Interviewer: The target is a GyrI-like domain-containing protein from Weissella confusa: MPPLLGDWTISRVAVERGAWTKDDFVFRLRMLIPDFVPIALAEKILLDAKSAGKAKLIDKVNIVKLPEKRVVQMLHVGPYDDEQISFDHIEMFLNEHQLTRTSQNHTEYYLNDARRIAPDRLKTVLEVEVAPK

The starting antibody Fv is: VH: EVQLQESGPSLVKPSQTLSLTCSVTGDSDIRSYWSWIRKFPGNKLEYMGYISYFGYTSYHPSLKSRISITRDTSKNQYYLQLNSVTTEDTATYYCARPSAGYWGQGTSVTVSS VL: DIVLTQSPATLSVTPGDSVSLSCRASQSIDDRLHWYQQKSHESPRLLIKYVYYSVSGIPSRFSGSGSGTDFTLSINSVETEDFGMYFCQQSYSGPRTFGGGTKLEIK

Computed backbone of the complex, before any changes:
């Protein structure tokens, strides 16, 4: 089962509104579709799910093909609040290898269930898109 | 700016339940967790336990039979209940978001008849 | 429970001195060791997390070192506002625990 992914551009939007609740938390959730799954099959499954009303937000779900990208990844072990430590390590790695980030965005791969796992034992892959300096 | 504020009684009788509230403002990160920590007379700290946004709780084993940490995410409030208190529970009680380094001002609780 | 033993219990110094505060864990805790300062009538203040990581806004005279079981908080050129209590805290395993503290006081 592929992990859930989070594209994080979203704290700026919440800050710009000047007030937020859980419902104001804006992010994009993704799940990878393995290459061996034909896109037509994935599209049919989604269409059938939308027609059946399988979930409250099913109409907002889309299938997209993302461009190939060059990335750097790091496993972060611990609370989400401490991710900056891992991003600092990533930045050191980029500088050492003459790489730079192409944007302020990053992707997180959630490897375990935060509802069931203590914060100190959470595992999250942090991913940034890079290019040569 | 994230701010945490403890509230509740300053005096509780032995055998009663201590109930405290932590009110949080300015917090935009729903992936965090909130802790209750107390400081005894004599400058000793005890990590009582925490609750994550998703409801995962962890308690100090010496308190596990009498502590409950709960939350109301719609009010952004976090609650401590400590049952069957004794004078040994006299302390300053803090709520905190430890990974972010945020602490409330603390509330002094005396257990006395 | 993981026991954190801080030494010395009290450290008397003159402003301008450089000092080291020790924290020893009863078992290896990898890098899951954090340092707090607490001045009189104030809440604890996080100084350093994960042994080395200085929290934003903390003066550069504070630094941490160590690994496994032996950890040190160093203060280069102590200032008058630095006097107070210092605690180490581990997050390696539950329950999370604090050390007994070191009181930094003026000589």

Where does it sit?

Designer: Across an acidic stretch, Y80 to I85, and a loop and helix spanning A114 to R121. Numbering is sequential along each chain, and residues without VH or VL are the target's. All structures and binding effects here are model predictions, not experimental findings.

Interviewer: The first trial pairs VH D27→N with VH Y53→L, where neither residue makes steady contact. What's the verdict?

Designer: Neutral: predicted binding is about unchanged, so neither is kept. VH N27 only grazes D23 and VH L53 makes no steady contact, so both seem peripheral.

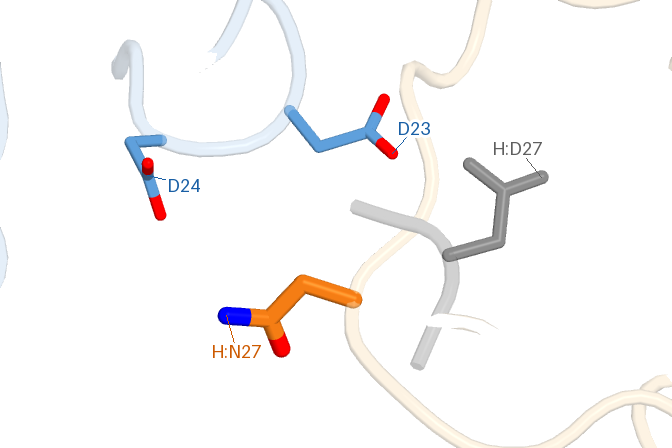
VH D27→N near D23 and D24, with the old side chain gray, the new one orange and target residues blue. Here and below, any dashes link polar atoms that lie close in one sampled model; the text goes by what most predictions agree on, which may be fewer bonds.

Interviewer: In CDR-L2, VL Y50 hydrogen-bonds to D82, VL Y53 to D88, and both rest on I85. Say whether VL Y50→R with VL Y53→I raises binding.

Designer: It does in the model, and this becomes the parent sequence. Both new side chains lie against I85, without those hydrogen bonds. Arginine may suit the acidic surroundings and isoleucine the hydrophobic contact, but their contributions can't be separated.

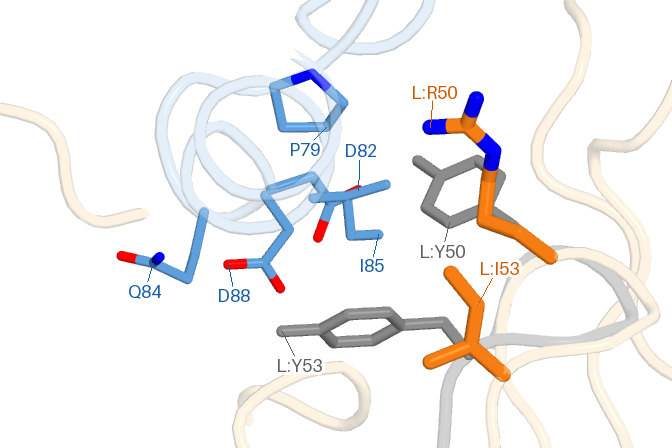
VL Y50→R and VL Y53→I beside D82, I85 and D88.

Interviewer: VH R97 salt-bridges D81 near the like-charged K22, and VL S91 brushes D120. Is VH R97→Y with VL S91→H worth pursuing?

Designer: No, it's predicted to bind far worse. VH Y97 trades the salt bridge for a hydrogen bond and packing on D81, while VL H91 grazes D82 and D120. These contacts don't explain so large a drop.

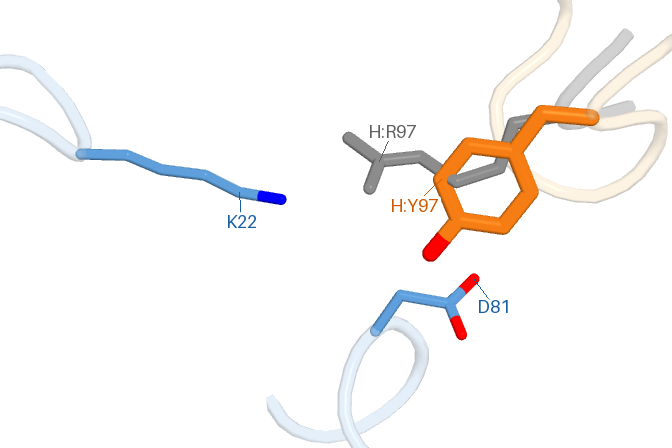
VH R97→Y with K22 and D81.

Interviewer: VH G26 skims D23, and VH Y56 lies along R116 to P119. Does VH G26→V with VH Y56→I make a stronger binder?

Designer: No, a far weaker one in the model, with no reliable placement. Isoleucine may be unable to cover the loop as the ring does.

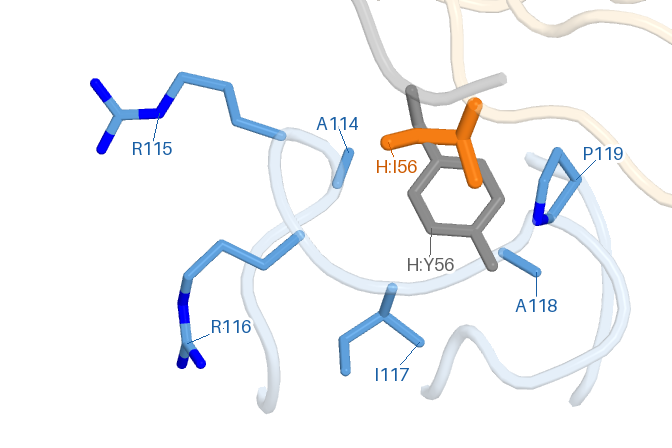
VH Y56→I beside A114 through P119.

Interviewer: VH F54 rests on A114 and R115, and VL R50 on I85. What's the verdict on VH F54→D with the reversion VL R50→Y?

Designer: Unfavourable, with weaker predicted binding. The pose shifts, and VH D54 hardly reaches Y80 and A114. VL Y50 regains its hydrogen bond to D82, but VL K49 loses its salt bridge there. Either mutation could contribute.

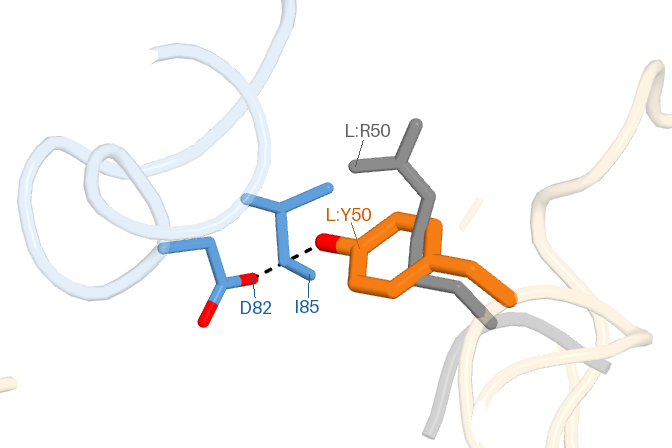
VL R50→Y with D82 and I85.

Interviewer: Now VH F54→D comes with VL D30→N, at a position without steady contact. Say whether that raises binding.

Designer: It doesn't; predicted binding falls sharply, and no dependable pose emerges. The shared mutation suggests that a small, charged aspartate can't replace the ring's packing.

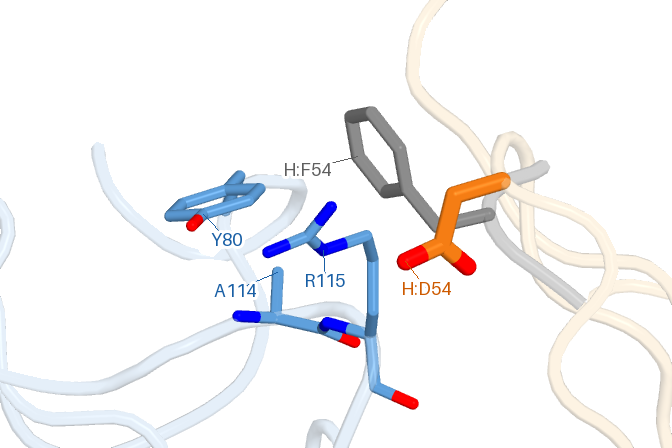
VH F54→D laid onto the earlier pose, near Y80, A114 and R115.

Interviewer: VH Y33 contacts P79 and D81, and VH R97 salt-bridges D81. Is VH Y33→N with VH R97→E worth pursuing?

Designer: Not for binding; the prediction is about level, so the parent sequence stays. VH N33 meets P119, and VH E97 puts a like charge near D81. The salt bridge appears dispensable here, unless the smaller residue at VH 33 offsets its loss.

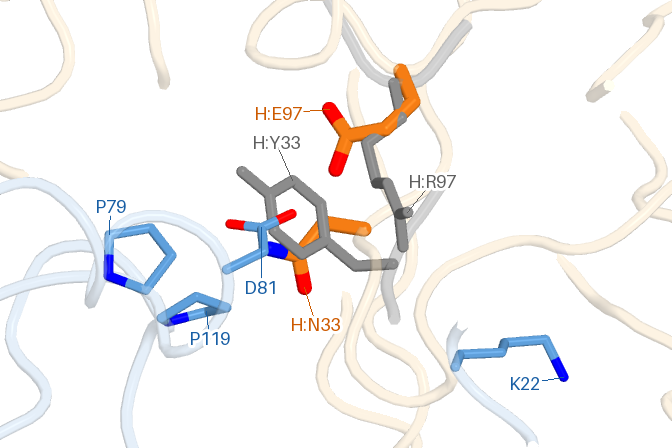
VH Y33→N and VH R97→E among K22, P79, D81 and P119.

Interviewer: Take that same VH Y33, and VH G26 at the edge of D23. Does VH G26→N with VH Y33→V make a stronger binder?

Designer: Yes, stronger by prediction, and both join the parent sequence. VH N26 has no steady contact, while VH V33 rests on P119 and makes a backbone hydrogen bond to D81. VH I30 gains contact with K22, VH R31 with Y110, and VH F54 with Y80. Removing bulk may let the loops settle closer, though neither mutation is tested alone.

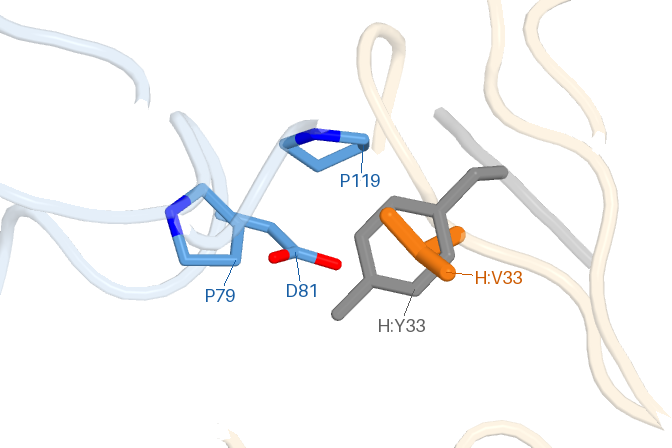
VH Y33→V with P79, D81 and P119.

Interviewer: VH R31 lies on Y80, salt-bridges E83 and E108, and hydrogen-bonds to Y110. VL R32 hydrogen-bonds to the V77 backbone. What's the verdict on VH R31→I with VL R32→S?

Designer: Strongly unfavourable for predicted binding, with no convincing pose. Isoleucine can't pair with the glutamates, and serine is probably too short to reach V77.

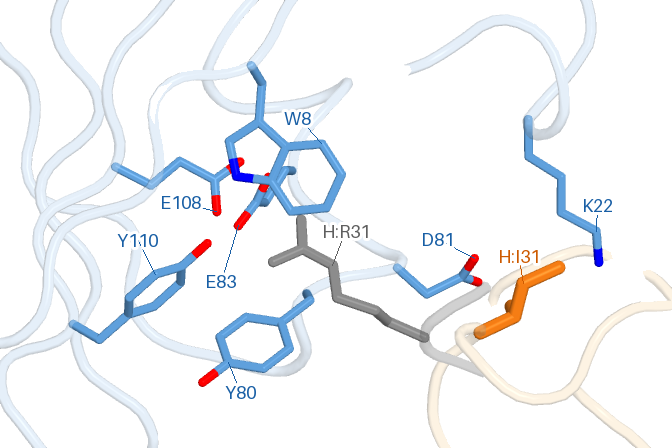
VH R31→I beside Y80, E83, E108 and Y110.

Interviewer: VH S52 just reaches P119, and VL S91 just reaches D120. Say whether VH S52→W with VL S91→Y raises binding.

Designer: It doesn't; the model has it lower. VH W52 contacts Y80, A114, P119 and L122, and VL Y91 contacts P79, D82 and D120. Yet the previous gains at VH I30, VH R31 and VH F54 vanish, so the added bulk may displace better contacts.

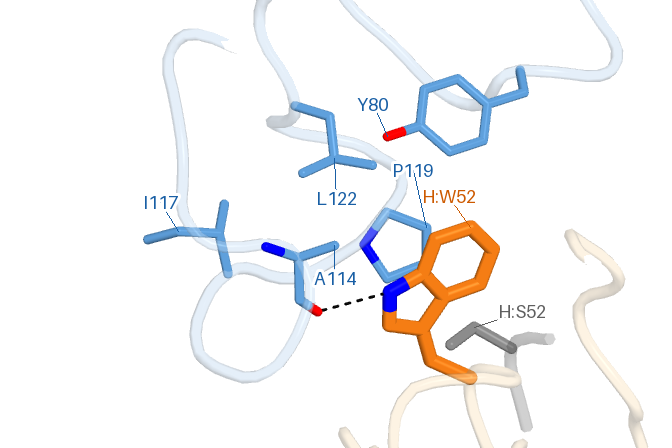
VH S52→W among Y80, A114, P119 and L122.

Interviewer: In CDR-H2, VH F54 covers Y80, A114 and R115, and VH Y56 covers R116 to P119. Is VH F54→E with VH Y56→W worth pursuing?

Designer: No, it's expected to bind far worse, and its placement is uncertain. Another acid at VH 54 probably sacrifices packing despite the nearby arginines, and tryptophan may not fit the tyrosine's place.

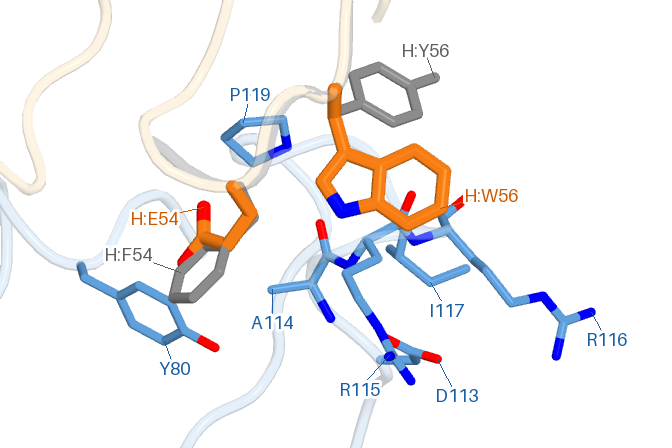
VH F54→E and VH Y56→W laid onto the earlier pose, beside Y80, A114 to I117, and P119.

Interviewer: VL Y92 packs against R121 and makes a backbone hydrogen bond with it. Does VL Y92→R, plus VH Y56→S on the R116 loop, make a stronger binder?

Designer: No, a much weaker one by prediction, without a trustworthy pose. Serine likely leaves the loop uncovered, and arginine may repel R121.

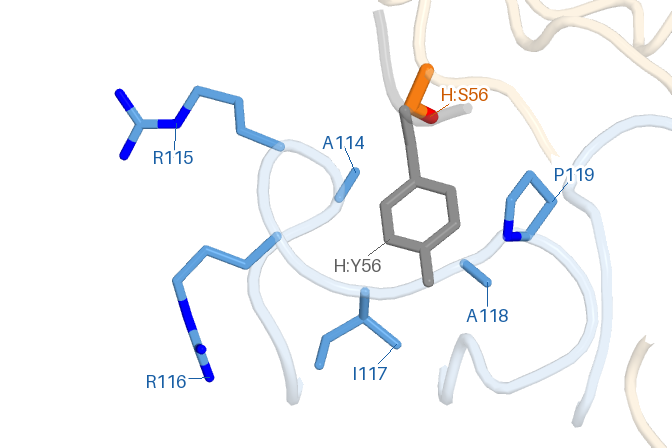
VH Y56→S beside A114 through P119.

Interviewer: What's the verdict on VH R31→I with VH Y56→E, changing the glutamates' partner and the ring along that loop?

Designer: Unfavourable, with far weaker modelled binding and no settled placement. Losing both the salt bridges and the ring's packing is the likely cause.

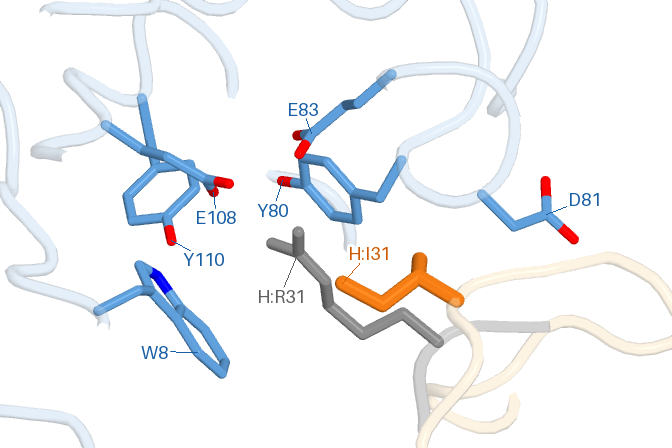
VH R31→I laid onto the earlier pose, near Y80, E83, E108 and Y110.

Interviewer: VH S99 skims D81 and D82. Say whether VH S99→E, with VH R31→H at the glutamate pair, raises binding.

Designer: It doesn't; predicted binding drops steeply. VH H31 only brushes Y80 and D81, and VH E99 has no steady contact. Histidine, shorter and mostly neutral, seems unable to bridge the glutamates, and a new VH D29 salt bridge to K22 doesn't compensate.

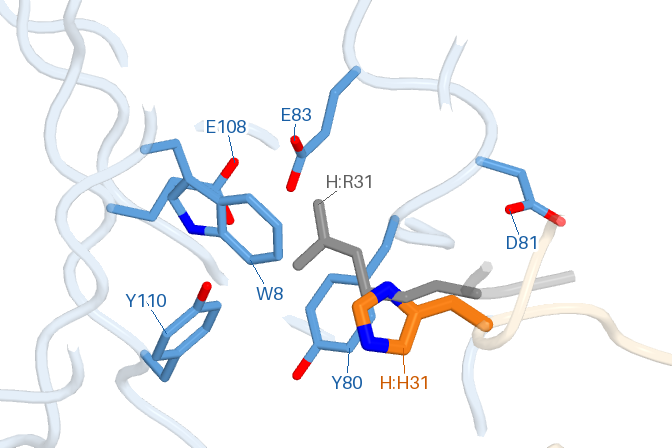
VH R31→H with Y80, E83, E108 and Y110.

Interviewer: VL I53 sits on I85, and VL Y92 on R121. Is VL I53→V with VL Y92→K worth pursuing?

Designer: No, it binds worse in the model. VL V53 loses I85, and VL K92 only grazes D120 and R121. Valine may be too short, and lysine a poor neighbour for arginine.

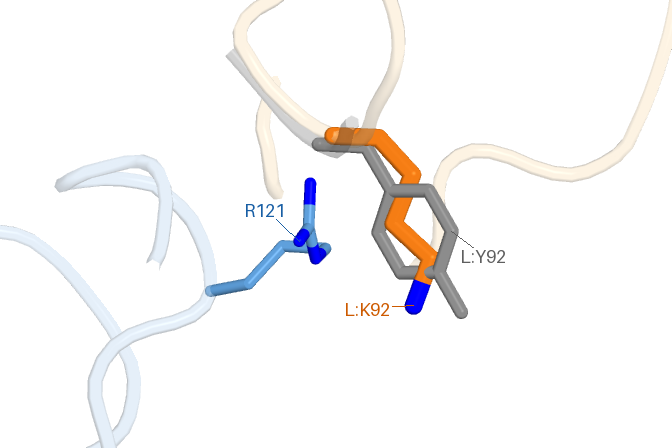
VL Y92→K beside R121.

Interviewer: VH I30 lies against W8 and K22, next to the salt-bridging VH R31. Does VH I30→D with VH R31→W make a stronger binder?

Designer: No, a far weaker one by prediction. VH D30 brings a like charge near D81. VH W31 packs against K22 and Y80, with a backbone hydrogen bond to D81, but that apparently can't replace the salt bridges.

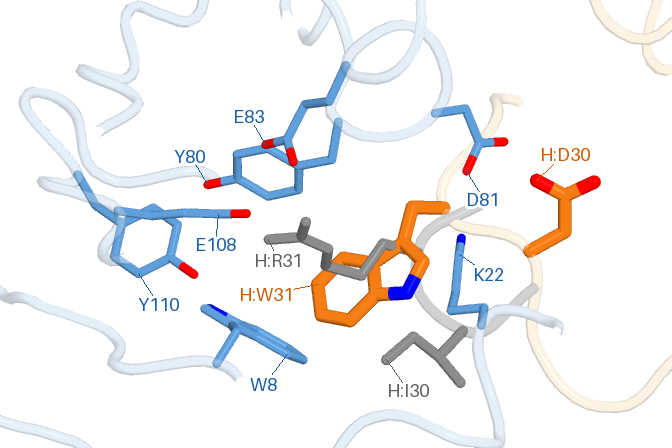
VH I30→D and VH R31→W among W8, K22, Y80, D81, E83 and E108.

Interviewer: VH D27 brushes K22, and VH Y50 rests on P119. What's the verdict on VH D27→Y with VH Y50→K?

Designer: Unfavourable, with much weaker predicted binding and no reliable pose. Aromatic rings pack well against proline, so losing this one may matter, though either mutation could be responsible.

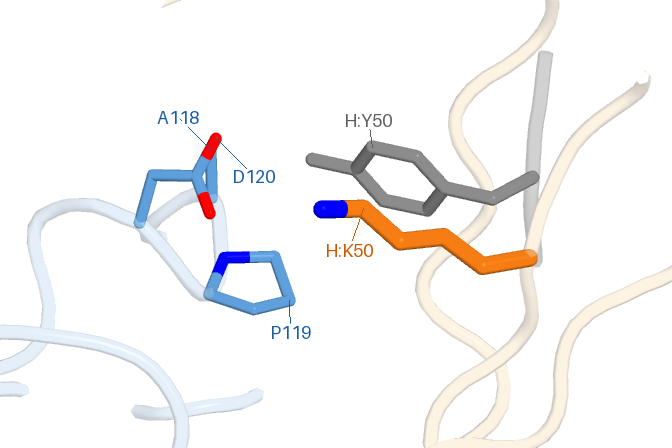
VH Y50→K beside A118, P119 and D120.

Interviewer: Which design ranks best overall?

Designer: The one carrying VH G26→N, VH Y33→V, VL Y50→R and VL Y53→I. It's predicted to bind far better than the start, with moderate confidence in the interface: VH: EVQLQESGPSLVKPSQTLSLTCSVTNDSDIRSVWSWIRKFPGNKLEYMGYISYFGYTSYHPSLKSRISITRDTSKNQYYLQLNSVTTEDTATYYCARPSAGYWGQGTSVTVSS VL: DIVLTQSPATLSVTPGDSVSLSCRASQSIDDRLHWYQQKSHESPRLLIKRVYISVSGIPSRFSGSGSGTDFTLSINSVETEDFGMYFCQQSYSGPRTFGGGTKLEIK

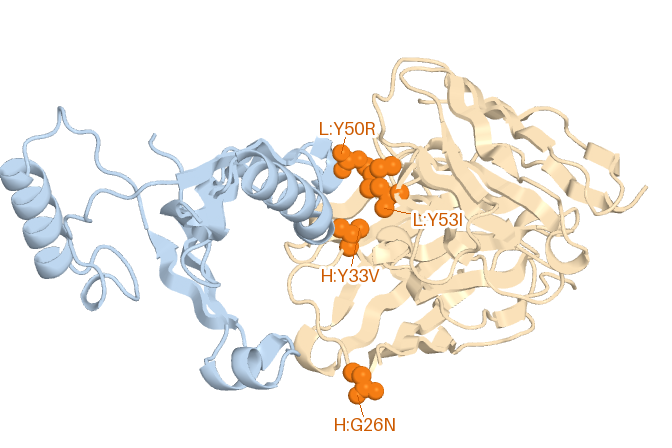
The final complex, target pale blue and binder pale orange, with changed side chains as orange spheres.

Interviewer: What does this target want from a binder?

Designer: Mutations come in pairs, so these are inferences. The predictions favor arginine at VH 31 for E83 and E108, and aromatic packing from VH Y50, VH F54, VH Y56 and VL Y92 along A114 to R121. They favor a compact valine at VH 33, isoleucine at VH 30, and arginine and isoleucine at VL 50 and VL 53 over I85. VL R32, VL K49 and VL R96 supply polar contacts to V77, D82 and D120. They disfavor acids at VH 54, replacing VH R31 or VH Y56, positive charge at VL 92, and extra bulk at VH 52 or VL 91.